# A nanobody against the chaperone NapD

The surface this nanobody covers on NapD, a chaperone from Burkholderiales, is a face of β-strands carrying exposed hydrophobic side chains, bordered by glutamates and by a loop near the C-terminus. All structures and binding effects described here are computed, and none has been measured.

Target sequence: MTLPPTSGSSPPAELAPEIHIAGVLVHCRPAALARVERSVAALERAEPFQSSDDGKLVVVVESASSAGVVETIDAMRELPGVLDVSLVYQHAEPASSLEQEIDP

Starting nanobody: EVQLVESGGGLVQPGGSLRLSCAASGRTSGIFFMGWYRQAPGKGRELVAGITSLVGSTGYADSVKGRFTISRDNAKNTLYLQMNSLRPEDTAVYYCAFASIARVLGGGFTPDYWGQGTLVTVSS

Computed backbone of the complex, before any changes:
């Protein structure tokens, strides 16, 4: 029996074989919060989740790699008005976990 | 609350195509993961395809890679599944399902919202 060739049949099924999710705390002066929130929302890999009027912003970051998470955190540190960016939570989820059977 | 309504199911011959749609309404701003699951008779639900709202990362079950394409239209709050080259083993009830950001930050993509399902039958 001959195995079929893999050429042209290797779709990017391994696209994002891991999905890295990070919870990130951005700290800024309260007066800068609205601008910082808009700047973070403009990043492709980051989305503001919750904020407080004391200048704290929780951000979710998604990337195919831990390096992409770090890159996004570094980008947030460069934004005008940002005082500090801390990684609070990180989780790597194998793409195969999206195939988990869900029983009632 | 998010409400999900699937459409586009039906009877189709092997080799045919169908396009499933899932209209979402309600508070969709907090949704991170959107997926299509299917349940064949006598089996559990399995994820067929998923897509993230932030980056648009996609995943597919091995059995559908190259034949199915998940996509979304954020302006219409609609998730799509284009199903090509359909086979009898694709026969199942197909469900749209979403997971919130809060669920994902708590670990994993287990959906917290489900549609009612749309039947796809692939038969000669």
């Amino acid at each position: 029996m001959t195995l079929p060739p893999t050429s042209g049949s290797s779709p990017p099924a391994e696209l994002a074989p891991e999905i890295h999710i990070a919870g990130v705390l951005v700290h800024c002066r309260p007066a800068a919060l609205a601008r910082v929130e808009r700047s973070v929302a403009a990043l492709e890999r980051a989305e503001p989740f919750q904020s407080s009027d004391d200048g704290k912003l929780v951000v979710v970051v998604e990337s195919a790699s831990s390096a992409g998470v770090v890159e996004t955190i570094d980008a947030m540190r460069e934004l005008p008005g940002v005082l500090d960016v801390s990684l609070v939570y990180q989780h790597a989820e194998p793409a195969s976990s999206l195939e988990q059977e869900i029983d009632p | 609350e998010v409400q999900l309504v699937e459409s586009g199911g039906g009877l189709v011959q092997p080799g045919g195509s169908l396009r499933l749609s899932c209209a979402a309404s309600g508070r969709t701003s907090g949704i991170f993961f959107m997926g299509w699951y299917r349940q064949a008779p006598g089996k559990g639900r399995e994820l067929v395809a998923g897509i993230t709202s932030l980056v648009g990362s996609t995943g597919y079950a091995d059995s559908v890679k190259g034949r199915f394409t998940i996509s979304r239209d954020n302006a219409k709050n609609t998730l799509y599944l284009q199903m090509n080259s359909l086979r009898p083993e694709d026969t199942a009830v197909y469900y749209c399902a979403f997971a919130s950001i809060a669920r994902v930050l708590g670990g994993g993509f287990t959906p917290d919202y489900w549609g009612q399902g749309t039947l796809v039958t692939v038969s000669s």

Residues are numbered sequentially along each chain, without an antibody numbering scheme. In the starting model, the binder's CDR3 lies across target Ile19, Ile21, Phe49 and Val60, CDR2 gathers around target Glu62, and the framework meets the loop carrying target Leu98 and Ile102. Every mutation is in the binder, and each variant is built on the baseline, the best design so far, and compared with it.

## CDR3 and the strand face

The first variant changes phenylalanine 33 to leucine, leucine 105 to glutamate and glycine 108 to alanine. Its predicted interface is worse than the baseline's. In the baseline, binder Phe33 rests on target Leu98, Leu105 covers target Phe49 and Val60, and Gly108 grazes target His91 and Glu93. The variant has no reliable pose to inspect, but a carboxylate on that hydrophobic patch would be costly to desolvate, making Glu105 a reasonable suspect.

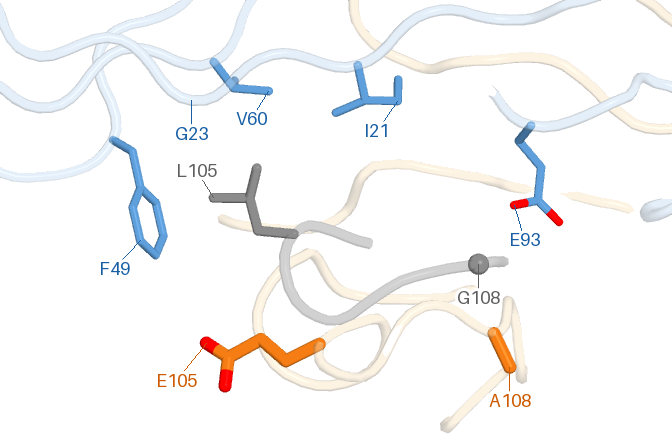
Leucine 105 to glutamate and glycine 108 to alanine, laid onto the earlier pose near target Phe49, Val60 and Glu93, with old side chains gray, new ones orange and target residues blue. Each close-up shows one of several predicted models, with close polar atoms joined by dashes; the text follows the consensus of the predictions, so the two can differ.

With valine 55 to arginine, leucine 105 to glutamine and phenylalanine 109 to tyrosine, the binder is expected to bind more loosely. Binder Val55 normally packs against target Arg45 and Glu62, and Phe109 against target Ile19, Ile21, Glu93 and Leu98. The variant cannot be placed with confidence. All three mutations add polarity to packed positions, and Arg55 could also be repelled by target Arg45.

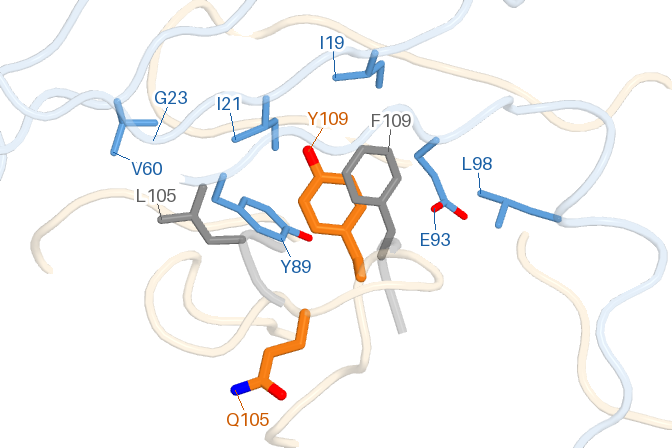
Phenylalanine 109 to tyrosine and leucine 105 to glutamine, with target Ile19, Ile21, Val60 and Leu98.

## The Glu47 and Phe49 strand

Leucine 54 to tyrosine, together with isoleucine 101 to alanine, seems to hurt predicted binding. Binder Leu54 lies along target Arg45, Ala46, Glu47 and Glu62, while Ile101 touches target Phe49. With the new pose uncertain, I can only infer that the ring is awkward at 54, that alanine is too short to reach Phe49, or both.

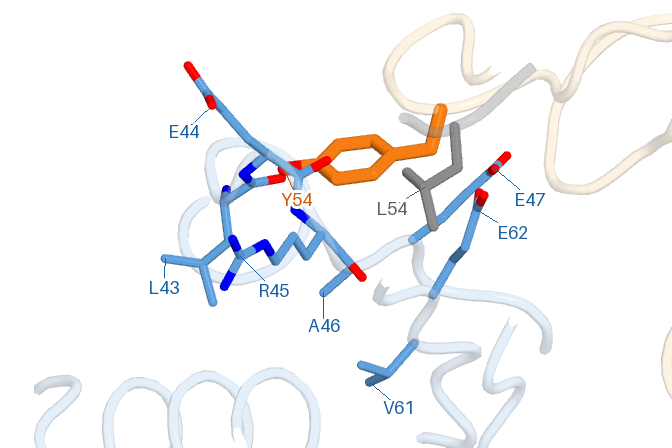
Leucine 54 to tyrosine, laid onto the earlier pose beside target Arg45, Ala46, Glu47 and Glu62.

Introducing leucine 54 to isoleucine, isoleucine 101 to methionine and phenylalanine 109 to isoleucine greatly boosts predicted binding. Binder Ile54 keeps the leucine's contacts and adds target Val60. The longer, flexible Met101 extends from target Phe49 to Glu47 and Val60, while Ile109 keeps only target Leu98. Better coverage of Val60 from both loops is an attractive explanation, though the credit cannot be divided. This variant becomes the baseline.

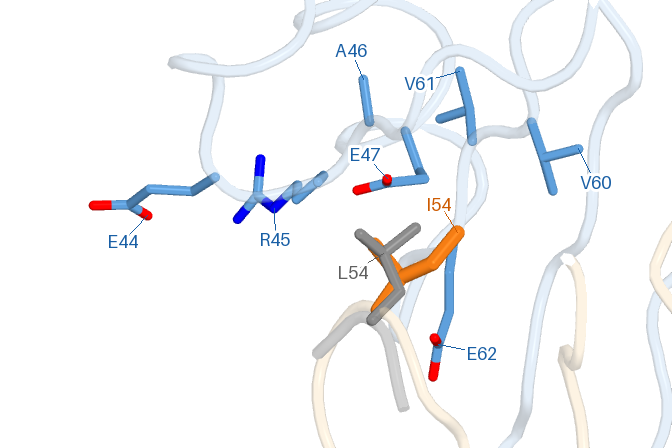
Leucine 54 to isoleucine, with target Arg45, Glu47, Val60 and Glu62.

## Around Glu62 and Ile21

Next come threonine 52 to valine, serine 57 to aspartate and leucine 105 to arginine. The modelled interface is far worse than the baseline's, and no dependable pose emerges. Binder Thr52 and Ser57 both hydrogen-bond to target Glu62. Valine has no hydroxyl to offer, aspartate would confront the glutamate with a like charge, and arginine brings charge to target Phe49 and Val60. Any of these could be responsible.

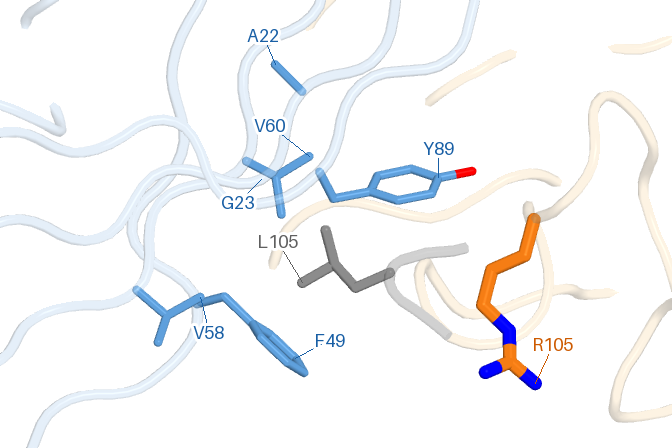
Leucine 105 to arginine, laid onto the earlier pose near target Phe49, Val58 and Val60.

Once it carries phenylalanine 33 to tyrosine, serine 100 to threonine and valine 104 to isoleucine, the binder is predicted to hold the target less tightly. Binder Tyr33 still meets target Leu98, Ile104 still meets target Ile21, and position 100 makes no lasting contact either way. Binder Ala102 even picks up target Phe49, so the contacts do not explain the loss.

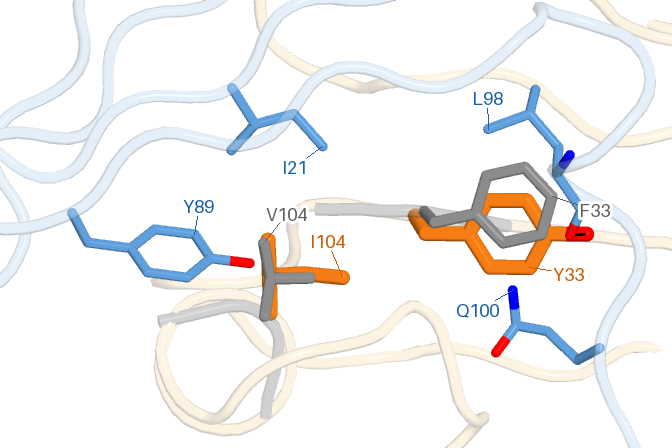
Valine 104 to isoleucine and phenylalanine 33 to tyrosine, with target Ile21 and Leu98.

Threonine 52 to lysine with valine 55 to histidine appears very harmful to predicted binding. A lysine near target Glu62 sounds appealing, but binder Thr52 both packs against that residue and hydrogen-bonds to it, a close arrangement that a long side chain may not reproduce. Histidine also replaces Val55's aliphatic contact with a polar ring. No trustworthy pose is available to separate these effects.

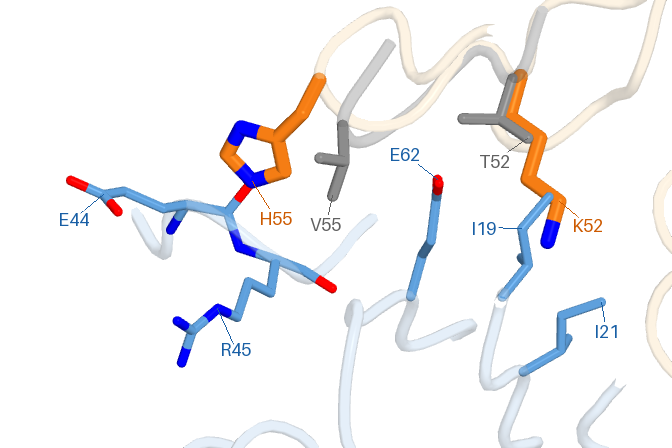
Threonine 52 to lysine and valine 55 to histidine, laid onto the earlier pose near target Arg45 and Glu62.

Swapped into the baseline, valine 55 to leucine and glycine 59 to methionine strengthen predicted binding. Binder Leu55 preserves the backbone hydrogen bond to target Glu62 and the packing on Arg45 and Glu62, and now reaches target Glu44 and Ser63. Where Gly59 only brushed target Ala95, Met59 settles against target Ile19 and Leu98. Both plausibly bury more surface, and the pair is carried into the new baseline.

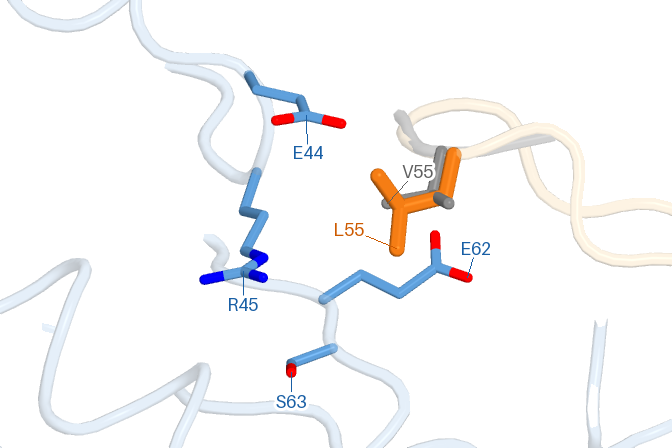
Valine 55 to leucine, with target Glu44, Arg45, Glu62 and Ser63.

## The flanks of the hydrophobic patch

For threonine 58 to methionine with alanine 102 to glutamine, the computed interface is about equal to the baseline's. Binder position 58 has no persistent target contact with either side chain. Ala102 packs against target Phe49, whereas Gln102 only skims Phe49 and Gln50, suggesting an edge position where a polar group can face solvent. The baseline is retained.

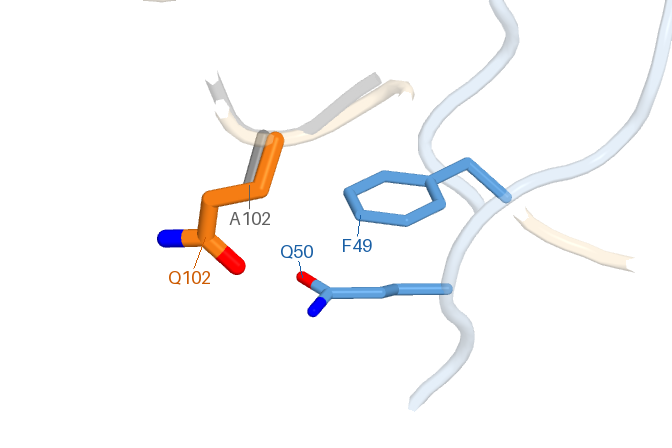
Alanine 102 to glutamine, with target Phe49 and Gln50.

With isoleucine 54 to tyrosine and isoleucine 109 to leucine, the binder is expected to bind much more loosely. Binder Ile54 sits among target Arg45, Glu47, Val60 and Glu62, and Ile109 on target Leu98. As with the earlier Tyr54 variant, the pose is unresolved. That recurrence points toward the ring being too bulky, although it is never tested alone.

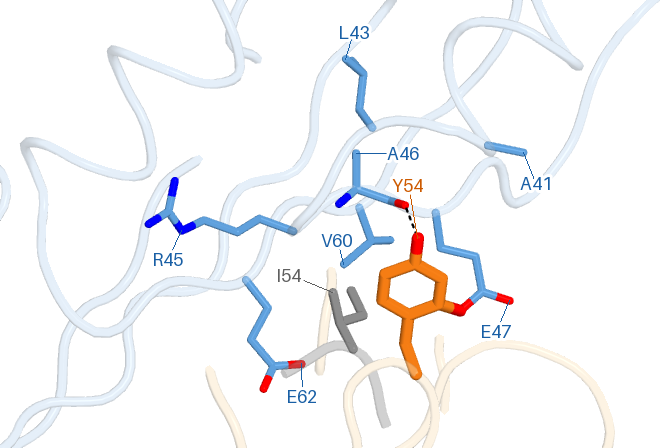
Isoleucine 54 to tyrosine, with target Arg45, Glu47, Val60 and Glu62.

## Along the CDR3 loop

Valine 104 to leucine and leucine 105 to phenylalanine seem to hurt predicted binding badly. Binder Leu104 stays on target Ile21, but Phe105 leaves target Phe49 and Val60 and merely grazes Gln90. The binder shifts, its Phe32 losing target Glu62 and its Leu55 losing target Glu44. Hydrophobicity alone is apparently insufficient here, and shape probably matters too.

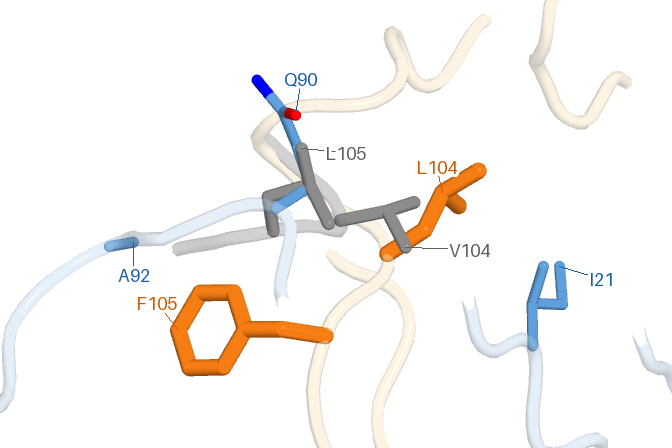
Leucine 105 to phenylalanine and valine 104 to leucine near target Ile21 and Gln90, with the old binder laid onto the new pose.

Introducing serine 57 to asparagine, methionine 101 to lysine and glycine 107 to glutamine severely impairs predicted binding. The pose moves, and none of the new residues holds a steady contact. Binder position 57 loses its hydrogen bond to target Glu62, position 101 leaves target Glu47, Phe49 and Val60, and position 107 gives up a light touch on target Tyr89. Lysine forms no lasting salt bridge with Glu47 to compensate.

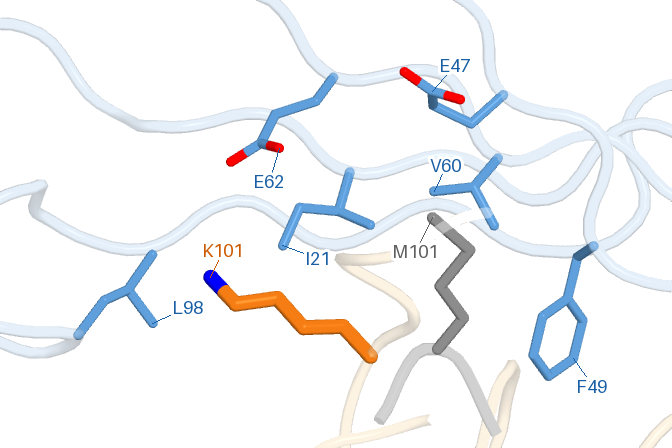
Methionine 101 to lysine, with target Glu47, Phe49 and Val60.

Another variant combines alanine 102 to leucine, leucine 105 to valine and glycine 107 to valine. Its predicted interface is much poorer than the baseline's, with no convincing pose. Binder Val105 may be too short to span target Phe49 and Val60, while extra bulk at 102, beside Phe49, or at 107, beside target Tyr89, could displace the loop.

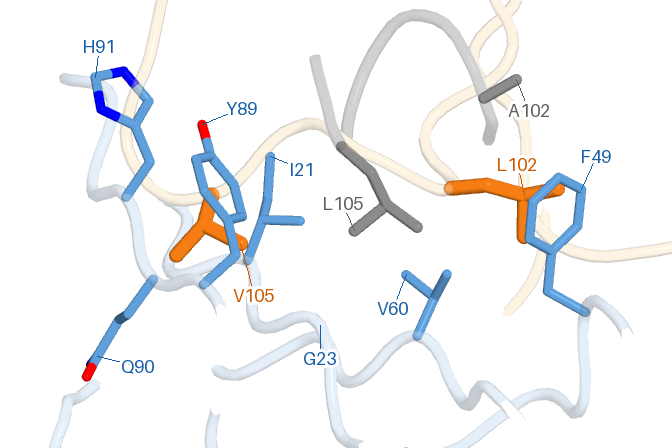
Leucine 105 to valine and alanine 102 to leucine, laid onto the earlier pose near target Phe49, Val60 and Tyr89.

Given alanine 102 to valine and glycine 107 to leucine, the binder is predicted to bind far more weakly. Again it cannot be positioned reliably, this time with Leu105 intact. Since binder position 102 tolerates glutamine, I lean toward Gly107 as the cause: it scarcely touches target Tyr89, but may allow a backbone turn that other residues resist. A branched side chain at 102 could also crowd target Phe49.

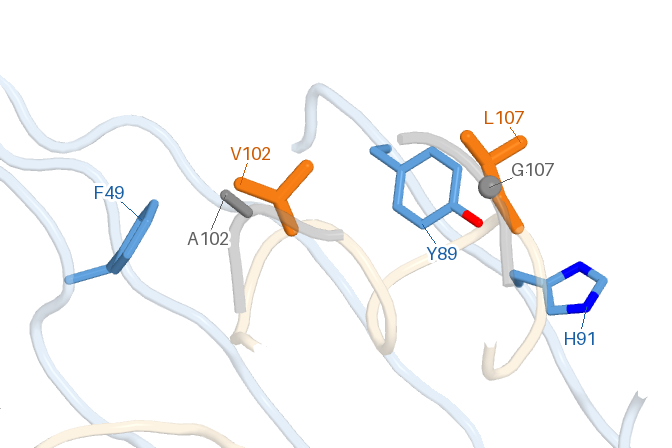
Alanine 102 to valine and glycine 107 to leucine, laid onto the earlier pose near target Phe49, Tyr89 and His91.

## CDR2 and CDR3 together

Leucine 55 to isoleucine with glycine 108 to leucine appears to damage predicted binding considerably. In a shifted pose, binder Ile55 meets target Ala46, Glu47 and Glu62, losing Glu44, Arg45, Ser63 and the backbone hydrogen bond. Leu108 loses the glycine's faint contact with target Tyr89, and binder Met59 comes off target Leu98. Valine, also β-branched, keeps that hydrogen bond at 55, so losing the glycine may matter more.

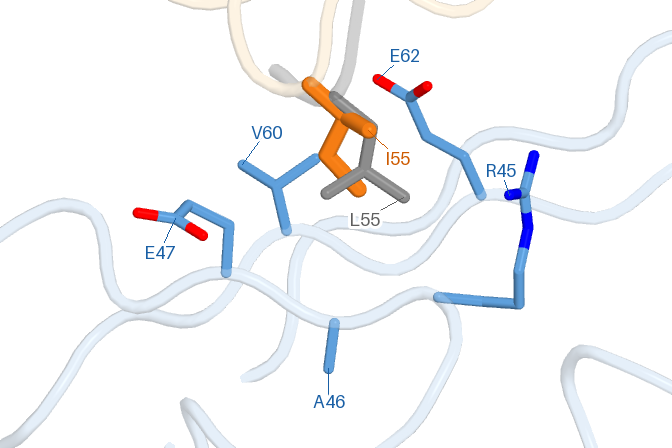
Leucine 55 to isoleucine near target Ala46, Glu47 and Glu62, with the old binder laid onto the new pose.

Placed in the baseline, serine 57 to lysine, alanine 102 to tryptophan and isoleucine 109 to tyrosine sharply reduce predicted binding. Several contacts are gained: binder Trp102 adds target Gln50 to Phe49, Tyr109 adds target Ile21, His91 and Glu93 to Leu98, and framework Trp114 meets target Ile102. However, binder Lys57 packs on target Ile19 instead of hydrogen-bonding to Glu62, and Leu55 loses target Glu44. The added packing may not repay this disruption of CDR2.

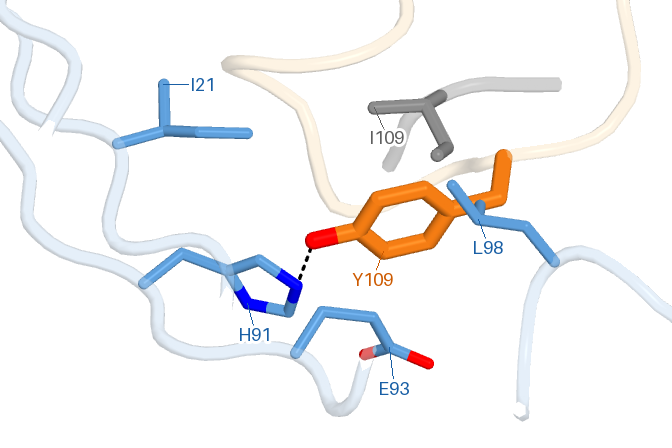
Isoleucine 109 to tyrosine, with target Ile21, His91, Glu93 and Leu98.

## The complete interface

The best design carries Ile54, Leu55, Met59, Met101 and Ile109. It is predicted to bind far better than the starting nanobody, although its modelled interface is only moderately confident.

Final nanobody: EVQLVESGGGLVQPGGSLRLSCAASGRTSGIFFMGWYRQAPGKGRELVAGITSILGSTMYADSVKGRFTISRDNAKNTLYLQMNSLRPEDTAVYYCAFASMARVLGGGITPDYWGQGTLVTVSS

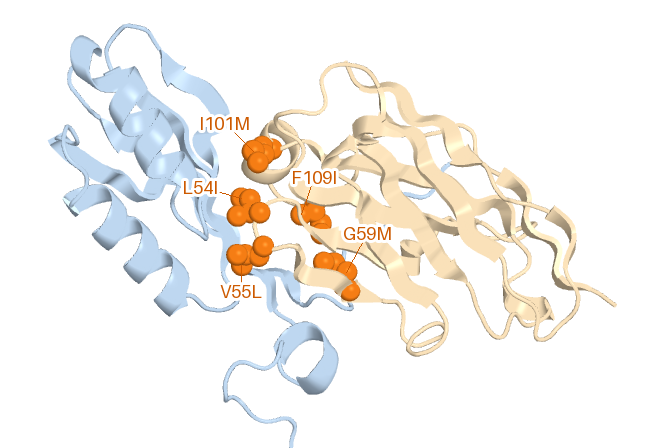
The whole final complex, with the target pale blue, the binder pale orange and the side chains that differ from the start as orange spheres.

Because the mutations come in groups, the preferences at individual positions are inferences. The predictions favor aliphatic cover over the strand face: binder Ile54, Met101 and Leu105 around target Val60, the latter two also on Phe49, and binder Val104 with Phe32 on target Ile21. Binder Met59, Ile109 and Leu47 gather on target Leu98. At target Glu62, they favor the small hydroxyl side chains of binder Thr52 and Ser57, with Leu55 supplying a backbone hydrogen bond and packing along the rim.

They disfavor charged residues on the hydrophobic patch, an aromatic ring at binder position 54, and lysines in place of the hydroxyls at 52 and 57. Every variant that replaces binder Leu105, Gly107 or Gly108 is also predicted to bind worse, so that leucine and the two glycines are best left in place.